# Exploring a minibinder for a DUF5753 domain-containing protein

Our target was the DUF5753 domain-containing protein from Actinosynnema sp. ALI-1.44.

Target sequence: MVLRKRNPLHIHTLIDEAALRRIIGTRAVMVDQLDHLVEMAKMANVTIQVLPLDLCTPGPYSGTMILLSYPESDEPDSAYVESMAGGETIGDDAVVATLSNVWEDIAAAAPSPQKSIKAIKAIRGEHAGR

Starting binder: QKSIILRVILGPSSAGFFAKSDSSDSSDDPVFNFIFEELRRFYKSASDPKLKKRVRRFLKAMPDEGFAPDVDIDDDN

Predicted structure:
Amino acid sequence: MVLRKRNPLHIHTLIDEAALRRIIGTRAVMVDQLDHLVEMAKMANVTIQVLPLDLCTPGPYSGTMILLSYPESDEPDSAYVESMAGGETIGDDAVVATLSNVWEDIAAAAPSPQKSIKAIKAIRGEHAGR
Amino acid sequence: QKSIILRVILGPSSAGFFAKSDSSDSSDDPVFNFIFEELRRFYKSASDPKLKKRVRRFLKAMPDEGFAPDVDIDDDN
């Protein structure tokens, strides 16, 4: 076996509660998918927070935003945003910094990862009971 | 290999992260499969070679960490 990574990939995902409640396929599919999400959240390099429907956030969001960082290098952060209008790569460092600040503000206002996992399980139970 | 950090927001319009995949690996996390596919779109849309290389490094790291299926990044699907 080749040398394993000692600086692994870390993924920190903020998921709007609405995305967990909208049924895609069947409720059984949603239950299976939410169970799998809970299992992935147990990994040490995975952090998941749920954004409750009543969360007061400092900025708007509606689609997918991805921020890619290499904190141990002098490479700049990169951003990608996706909406119904399509995807856009963000190369402007000032804009990327603004998106990063918005992301950090939302993450700080959201329930903890532990509370978020409980919320996922509760939503899973709602799908399973219907 | 140095640390790589992905910070993601999946907003209300991201409900499609449960969208049907033709993957036969049913153990994959649908959220991370969705994120992986968005990163592939990021890679394909980026015209700056340095940016493409940075995104490609991350795309290769996801399957190695068990987050996504091991597929050809340059595949046009």

Every structure and outcome here was computationally predicted, not measured.

## 1. Leu10Tyr + Arg54Ile

We began with two binder mutations. Leu10, on the strand, touched target Thr13, Ile15 and Thr64, while Arg54, on the second helix, hydrogen-bonded to target Tyr70 and Pro76.

The predicted consequence for complex formation was a loss. Tyr10 kept its partners, but Ile54 met only target Pro8 and the binder shifted. Either mutation could have been responsible.

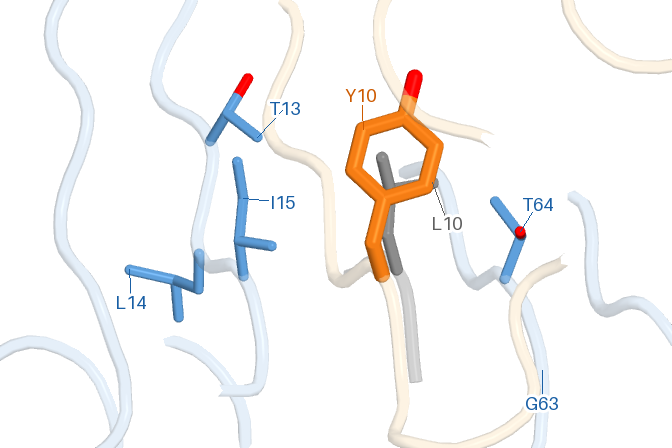
Leu10Tyr near target Thr13, Ile15 and Thr64, with the old side chain gray, the new orange and target residues blue. Dashes in these pictures mark polar contacts in a single prediction; the text goes by what most predictions agree on, which may be fewer bonds.

## 2. Ser13Glu

Binder loop residue Ser13 hydrogen-bonded to the backbone of target Ser62. Ser13Glu was expected to raise affinity, and was carried forward. Glutamate still bonded to target Ser62 and also reached Met84, so its length probably helped.

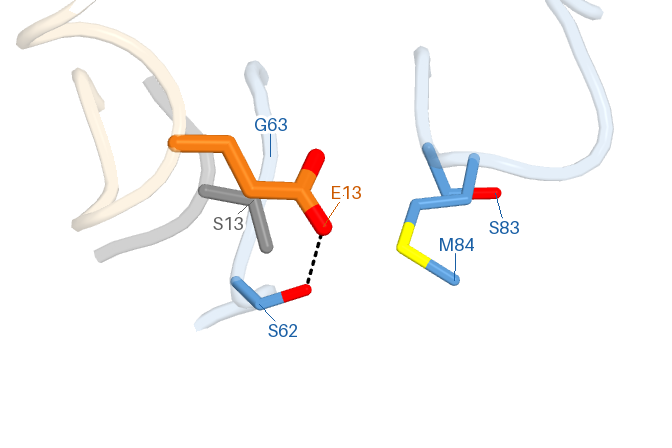
Ser13Glu near target Ser62 and Met84.

## 3. Ile4Leu

On the binder's strand, Ile4 rested against target Leu9 and Tyr70. With Ile4Leu, the best design so far was matched in predicted binding, so isoleucine stayed. Leucine kept the same contacts, suggesting that either hydrophobic shape fitted.

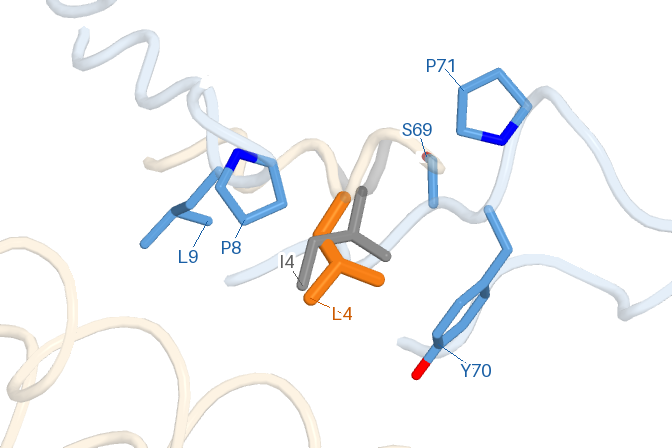
Ile4Leu beside target Leu9 and Tyr70.

## 4. Gln1Ser

At the binder's tip, Gln1 grazed target Pro8. Compared with the best design so far, Gln1Ser showed a loss of predicted affinity. Serine met target Arg6, and binder Glu13 lost a hydrogen bond, but no local cause was evident.

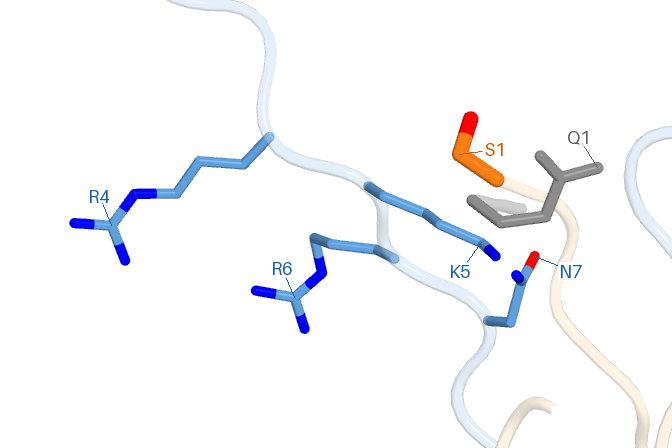
Gln1Ser near target Lys5, Arg6 and Asn7.

## 5. Ile5Val

Binder Ile5 paired backbones with target Ser69 and leaned on Pro71. For Ile5Val, the computed effect on binding was a loss. Valine retained both contacts, though its smaller side chain may have covered that surface less well.

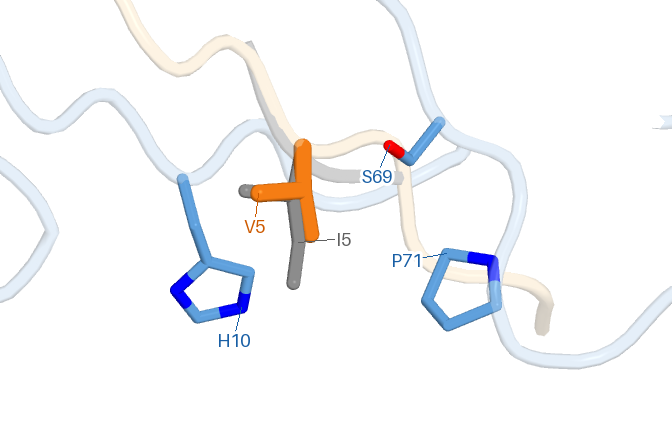
Ile5Val beside target Ser69 and Pro71.

## 6. Pro12Gly + Glu38Pro

Binder Pro12 touched target Asp16, Ala18 and Ser62. Glu38, in the binder's first helix, met target Thr64 and Ile66, near the like-charged Glu82.

The best design so far remained the better predicted binder. Gly12 gained a backbone bond to target Ser62, while Pro38 made little contact. Glycine may have loosened the loop, or proline strained the helix.

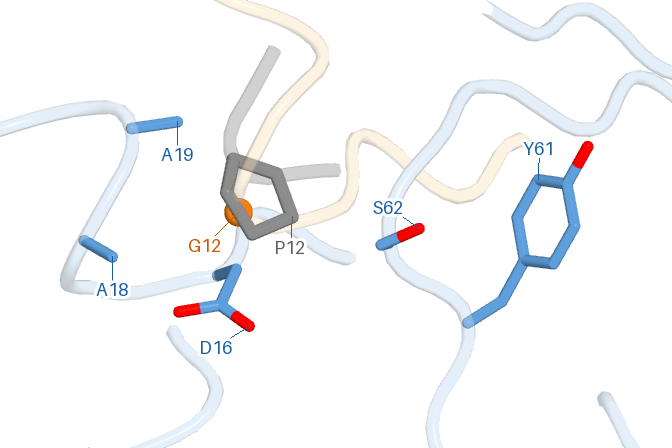
Pro12Gly near target Asp16, Ala18 and Ser62.

## 7. Gly16Pro + Glu65Gln

In the binder, loop residue Gly16 brushed target Ile24, and Glu65, on the second helix, had no steady partner.

The pair was expected to raise affinity, and both were kept. Gln65 hydrogen-bonded to target Asn45. Pro16 touched little, but perhaps shaped the loop, since binder Phe17 now reached the target's hydrophobic Leu20 and Ile24. We could not divide the credit.

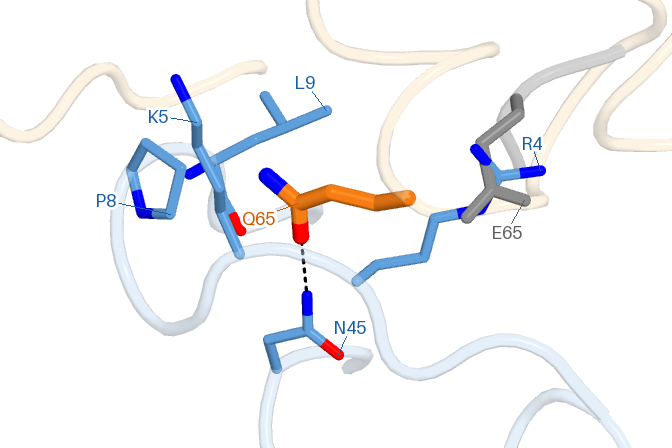
Glu65Gln near target Pro8, Leu9 and Asn45, with the old binder laid onto the new pose.

## 8. Gln1Ser

This mutation returned with binder Gln1 now skimming target Lys5 and Glu72. Against the best design so far, predicted affinity was unchanged, and glutamine stayed. Serine found no steady contact, so its earlier cost apparently depended on the surrounding design.

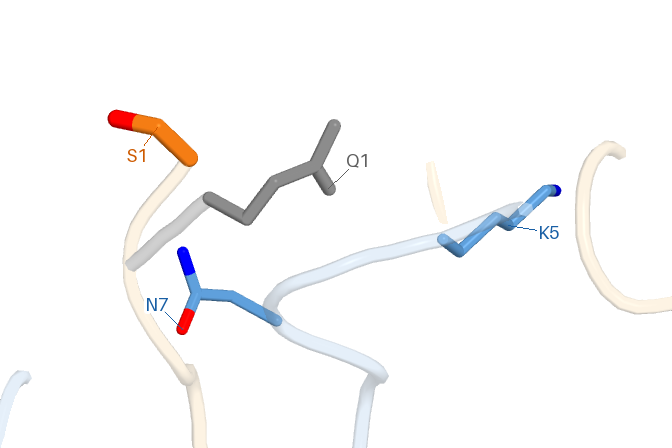
Gln1Ser near target Lys5 and Asn7.

## 9. Ile5Met

Binder Ile5 still lay against target Pro71 and paired with Ser69. Ile5Met made no difference to modelled binding and was not kept. Methionine traded target Pro71 for packing against His10 and Ser69, perhaps compensating as the shorter valine could not.

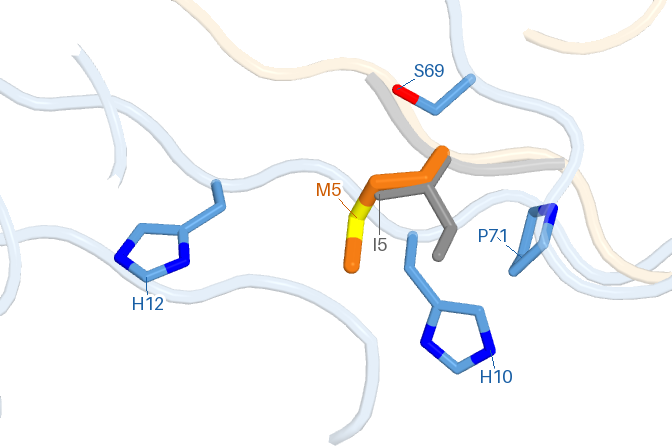
Ile5Met among target His10, Ser69 and Pro71.

## 10. Leu6Lys + Arg57His

Binder Leu6 touched target Ile11 and paired backbones with His10 and His12. Arg57, on the binder's second helix, met target Tyr70.

These mutations were expected to lower affinity sharply. The binder could not be placed reliably, leaving no contacts to interpret. Charge at a hydrophobic site was one possible cause, though Arg57His may have contributed.

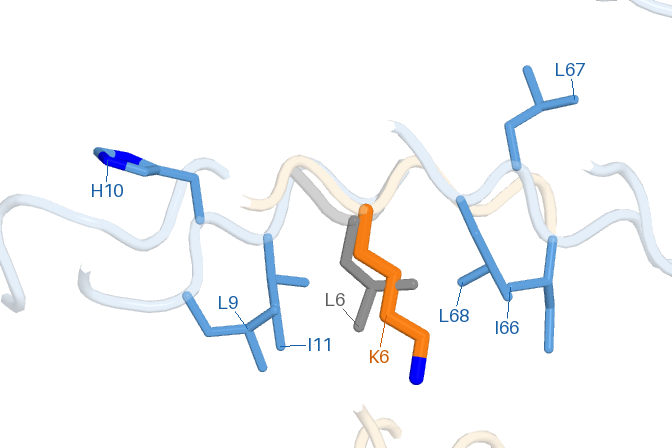
Leu6Lys near target Ile11, Ile66 and Leu68.

## 11. Leu6Asp

Next, binder Leu6, beside target Ile11, changed alone. The best design so far remained much the stronger predicted binder. Aspartate kept the backbone bonds but sat against target Ile11 and Leu68. Burying a charge among such oily side chains probably cost it hydration with little in return.

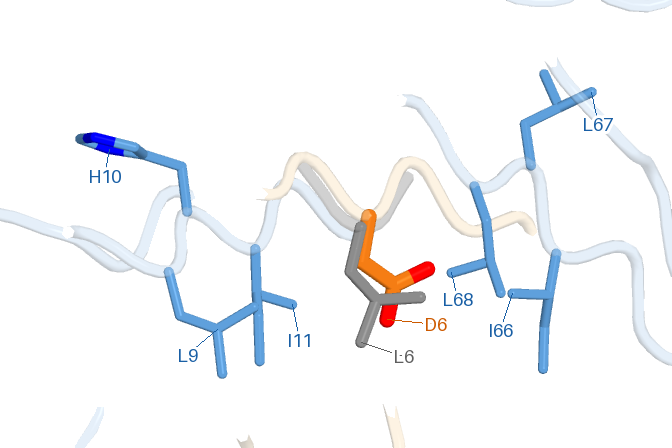
Leu6Asp near target Ile11, Ile66 and Leu68.

## 12. Ala19Leu + Leu51Lys

Binder loop residue Ala19 lightly touched target Ile24, Gly25 and Val29. On the second helix, binder Leu51 rested on target Thr89.

Relative to the best design so far, predicted affinity fell steeply. Leu19 now met target His36 and Met40, while Lys51 merely grazed target Ser73. A rearranged loop, lost helix packing or both might have explained it.

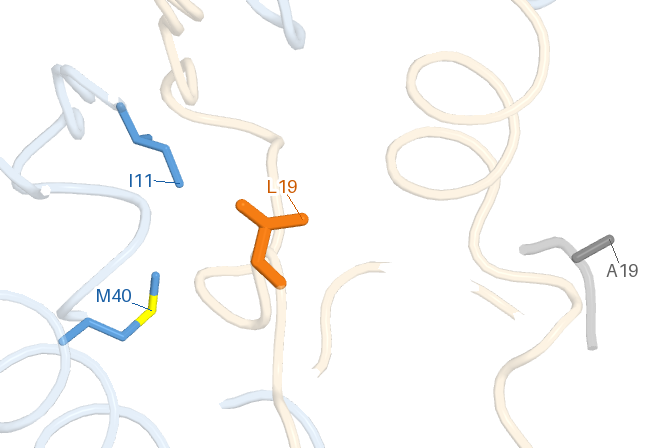
Ala19Leu near target Ile11 and Met40, with the old binder laid onto the new pose.

## 13. Ser3Lys + Leu10Trp

The backbone of binder Ser3 bonded to target Glu72, and binder Leu10 lay against target Thr13 and Ile15.

The predicted consequence was weaker binding. Lys3 added contacts with target His10 and Pro71, while Trp10 exchanged target Thr13 for Thr64. As with tyrosine, an aromatic ring may have fitted poorly, but neither was tested alone.

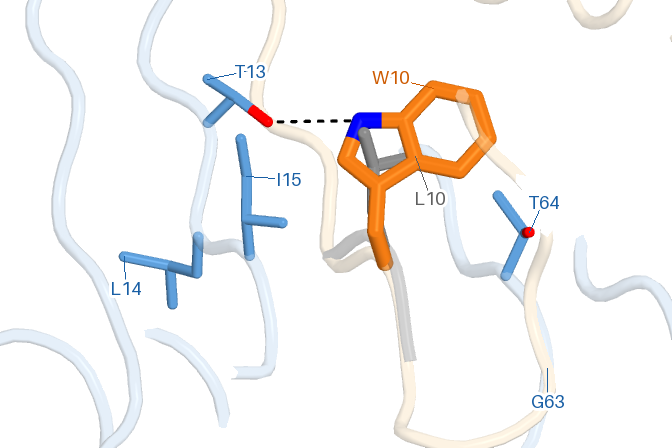
Leu10Trp near target Thr13, Ile15 and Thr64.

## 14. Glu13Gln

Binder Glu13 touched target Ser62 and bonded to its backbone. Glu13Gln was expected to leave affinity intact, so glutamate stayed. Glutamine preserved both contacts, suggesting that length mattered more than charge.

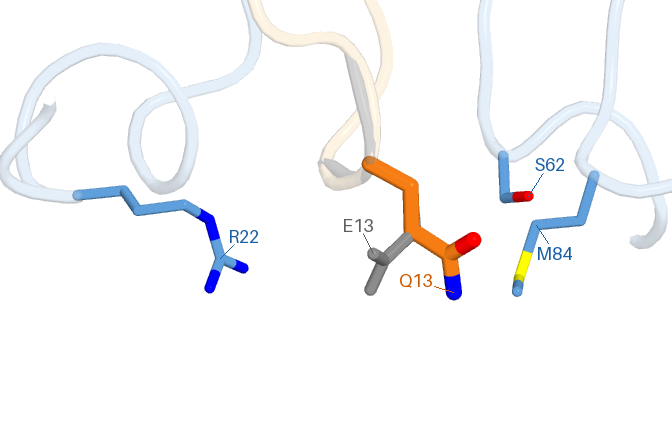
Glu13Gln near target Arg22, Ser62 and Met84.

## 15. Gly11Ser + Ser45Gln

Just past the strand, binder Gly11 paired backbones with target Gly63. On the first helix, binder Ser45 hydrogen-bonded to target Thr89.

The best design so far stayed far ahead in predicted binding. Both bonds disappeared, as did binder Glu13's backbone bond to target Ser62. Perhaps the loop had no room for a side chain at position 11, although Gln45 could have shared the blame.

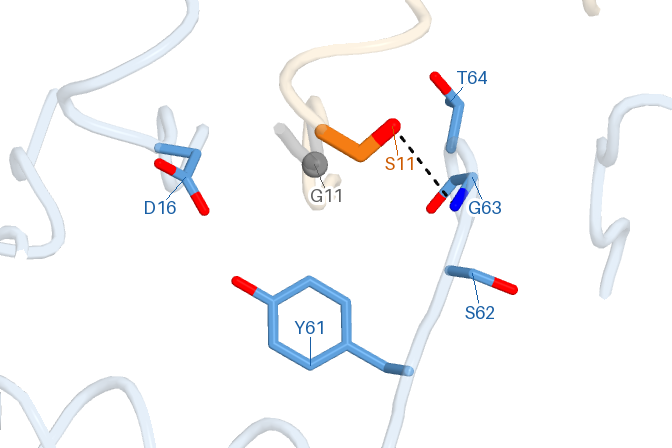
Gly11Ser beside target Ser62 and Gly63.

## 16. Phe18Asn

Binder loop residue Phe18 engaged target Gln33 through its backbone alone. Compared with the best design so far, Phe18Asn gained predicted affinity and was kept. That bond survived, and binder Asp25 and Asp29 gained hydrogen bonds to target His36. Replacing an idle ring with a polar group may have let the loop settle.

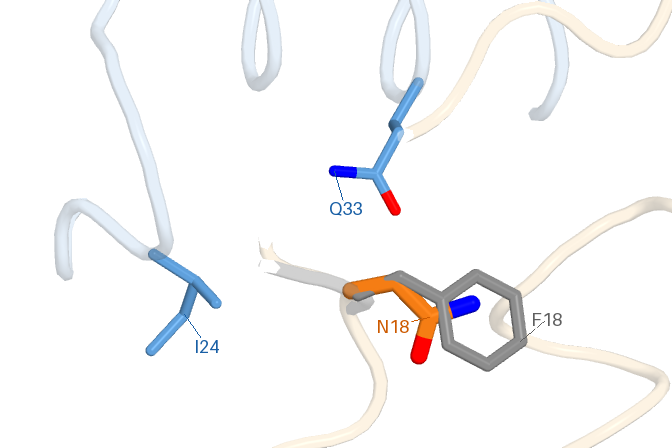
Phe18Asn near target Ile24 and Gln33.

## 17. Ala19Tyr

Binder Ala19 still only brushed target Ile24, Gly25 and Val29. Ala19Tyr made no difference to predicted complex formation, and alanine stayed. Tyrosine settled against target Ile24 and Gly25, but that extra contact apparently bought little.

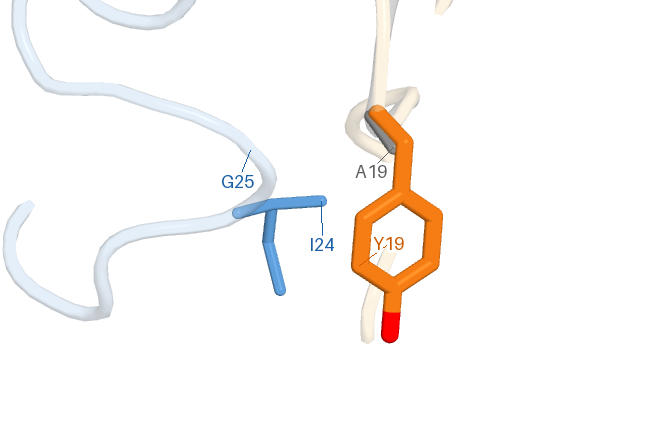
Ala19Tyr beside target Ile24 and Gly25.

## 18. Phe17His

Binder Phe17 nestled among target Ile15, Leu20, Ile24, Met30, Gln33 and Leu34. Phe17His was expected to lower affinity. Of those partners, histidine kept only Ile24, probably being too small and polar for this largely hydrophobic pocket.

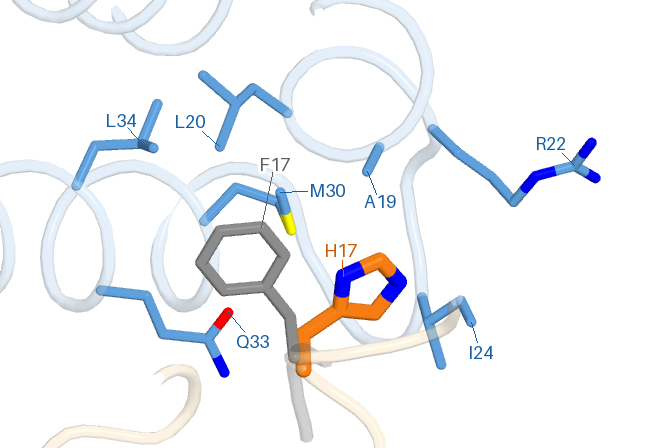
Phe17His near target Leu20, Ile24, Met30 and Leu34.

## What the predictions favored

The best design came from step 16 and carried Ser13Glu + Gly16Pro + Phe18Asn + Glu65Gln. It was predicted to bind far better than the start, with a confidently modelled interface.

Final binder: QKSIILRVILGPESAPFNAKSDSSDSSDDPVFNFIFEELRRFYKSASDPKLKKRVRRFLKAMPDQGFAPDVDIDDDN

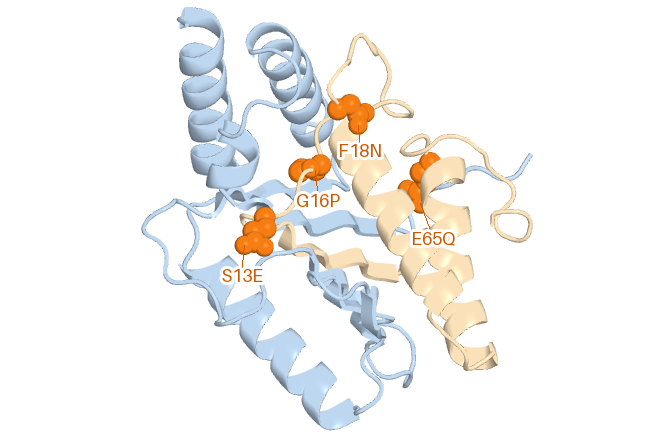
The final complex, with the target pale blue, the binder pale orange and side chains changed from the start as orange spheres.

So what did this target want? The predictions favored a strand at binder positions 4 to 10, bonded to target backbone on both sides. Its side chains were mostly hydrophobic: isoleucine or leucine at 4, isoleucine or methionine at 5, and leucine at 6 and probably 10. Binder Arg7, never varied, formed salt bridges with target Asp77 and Glu104.

In the binder's loop, they favored a long polar residue at 13, phenylalanine at 17 and asparagine over phenylalanine at 18. Pro16 was favored together with Gln65 on the second helix. Binder Phe32, Phe42, Phe58 and Phe67 covered further hydrophobic surface, though none was varied.

The clearest things to avoid were charge at binder position 6, valine at 5 and histidine at 17. Paired mutations argued more tentatively against aromatic rings at 10, proline within the first helix, and replacing binder Gly11, Pro12, Ser45, Leu51 or Arg54.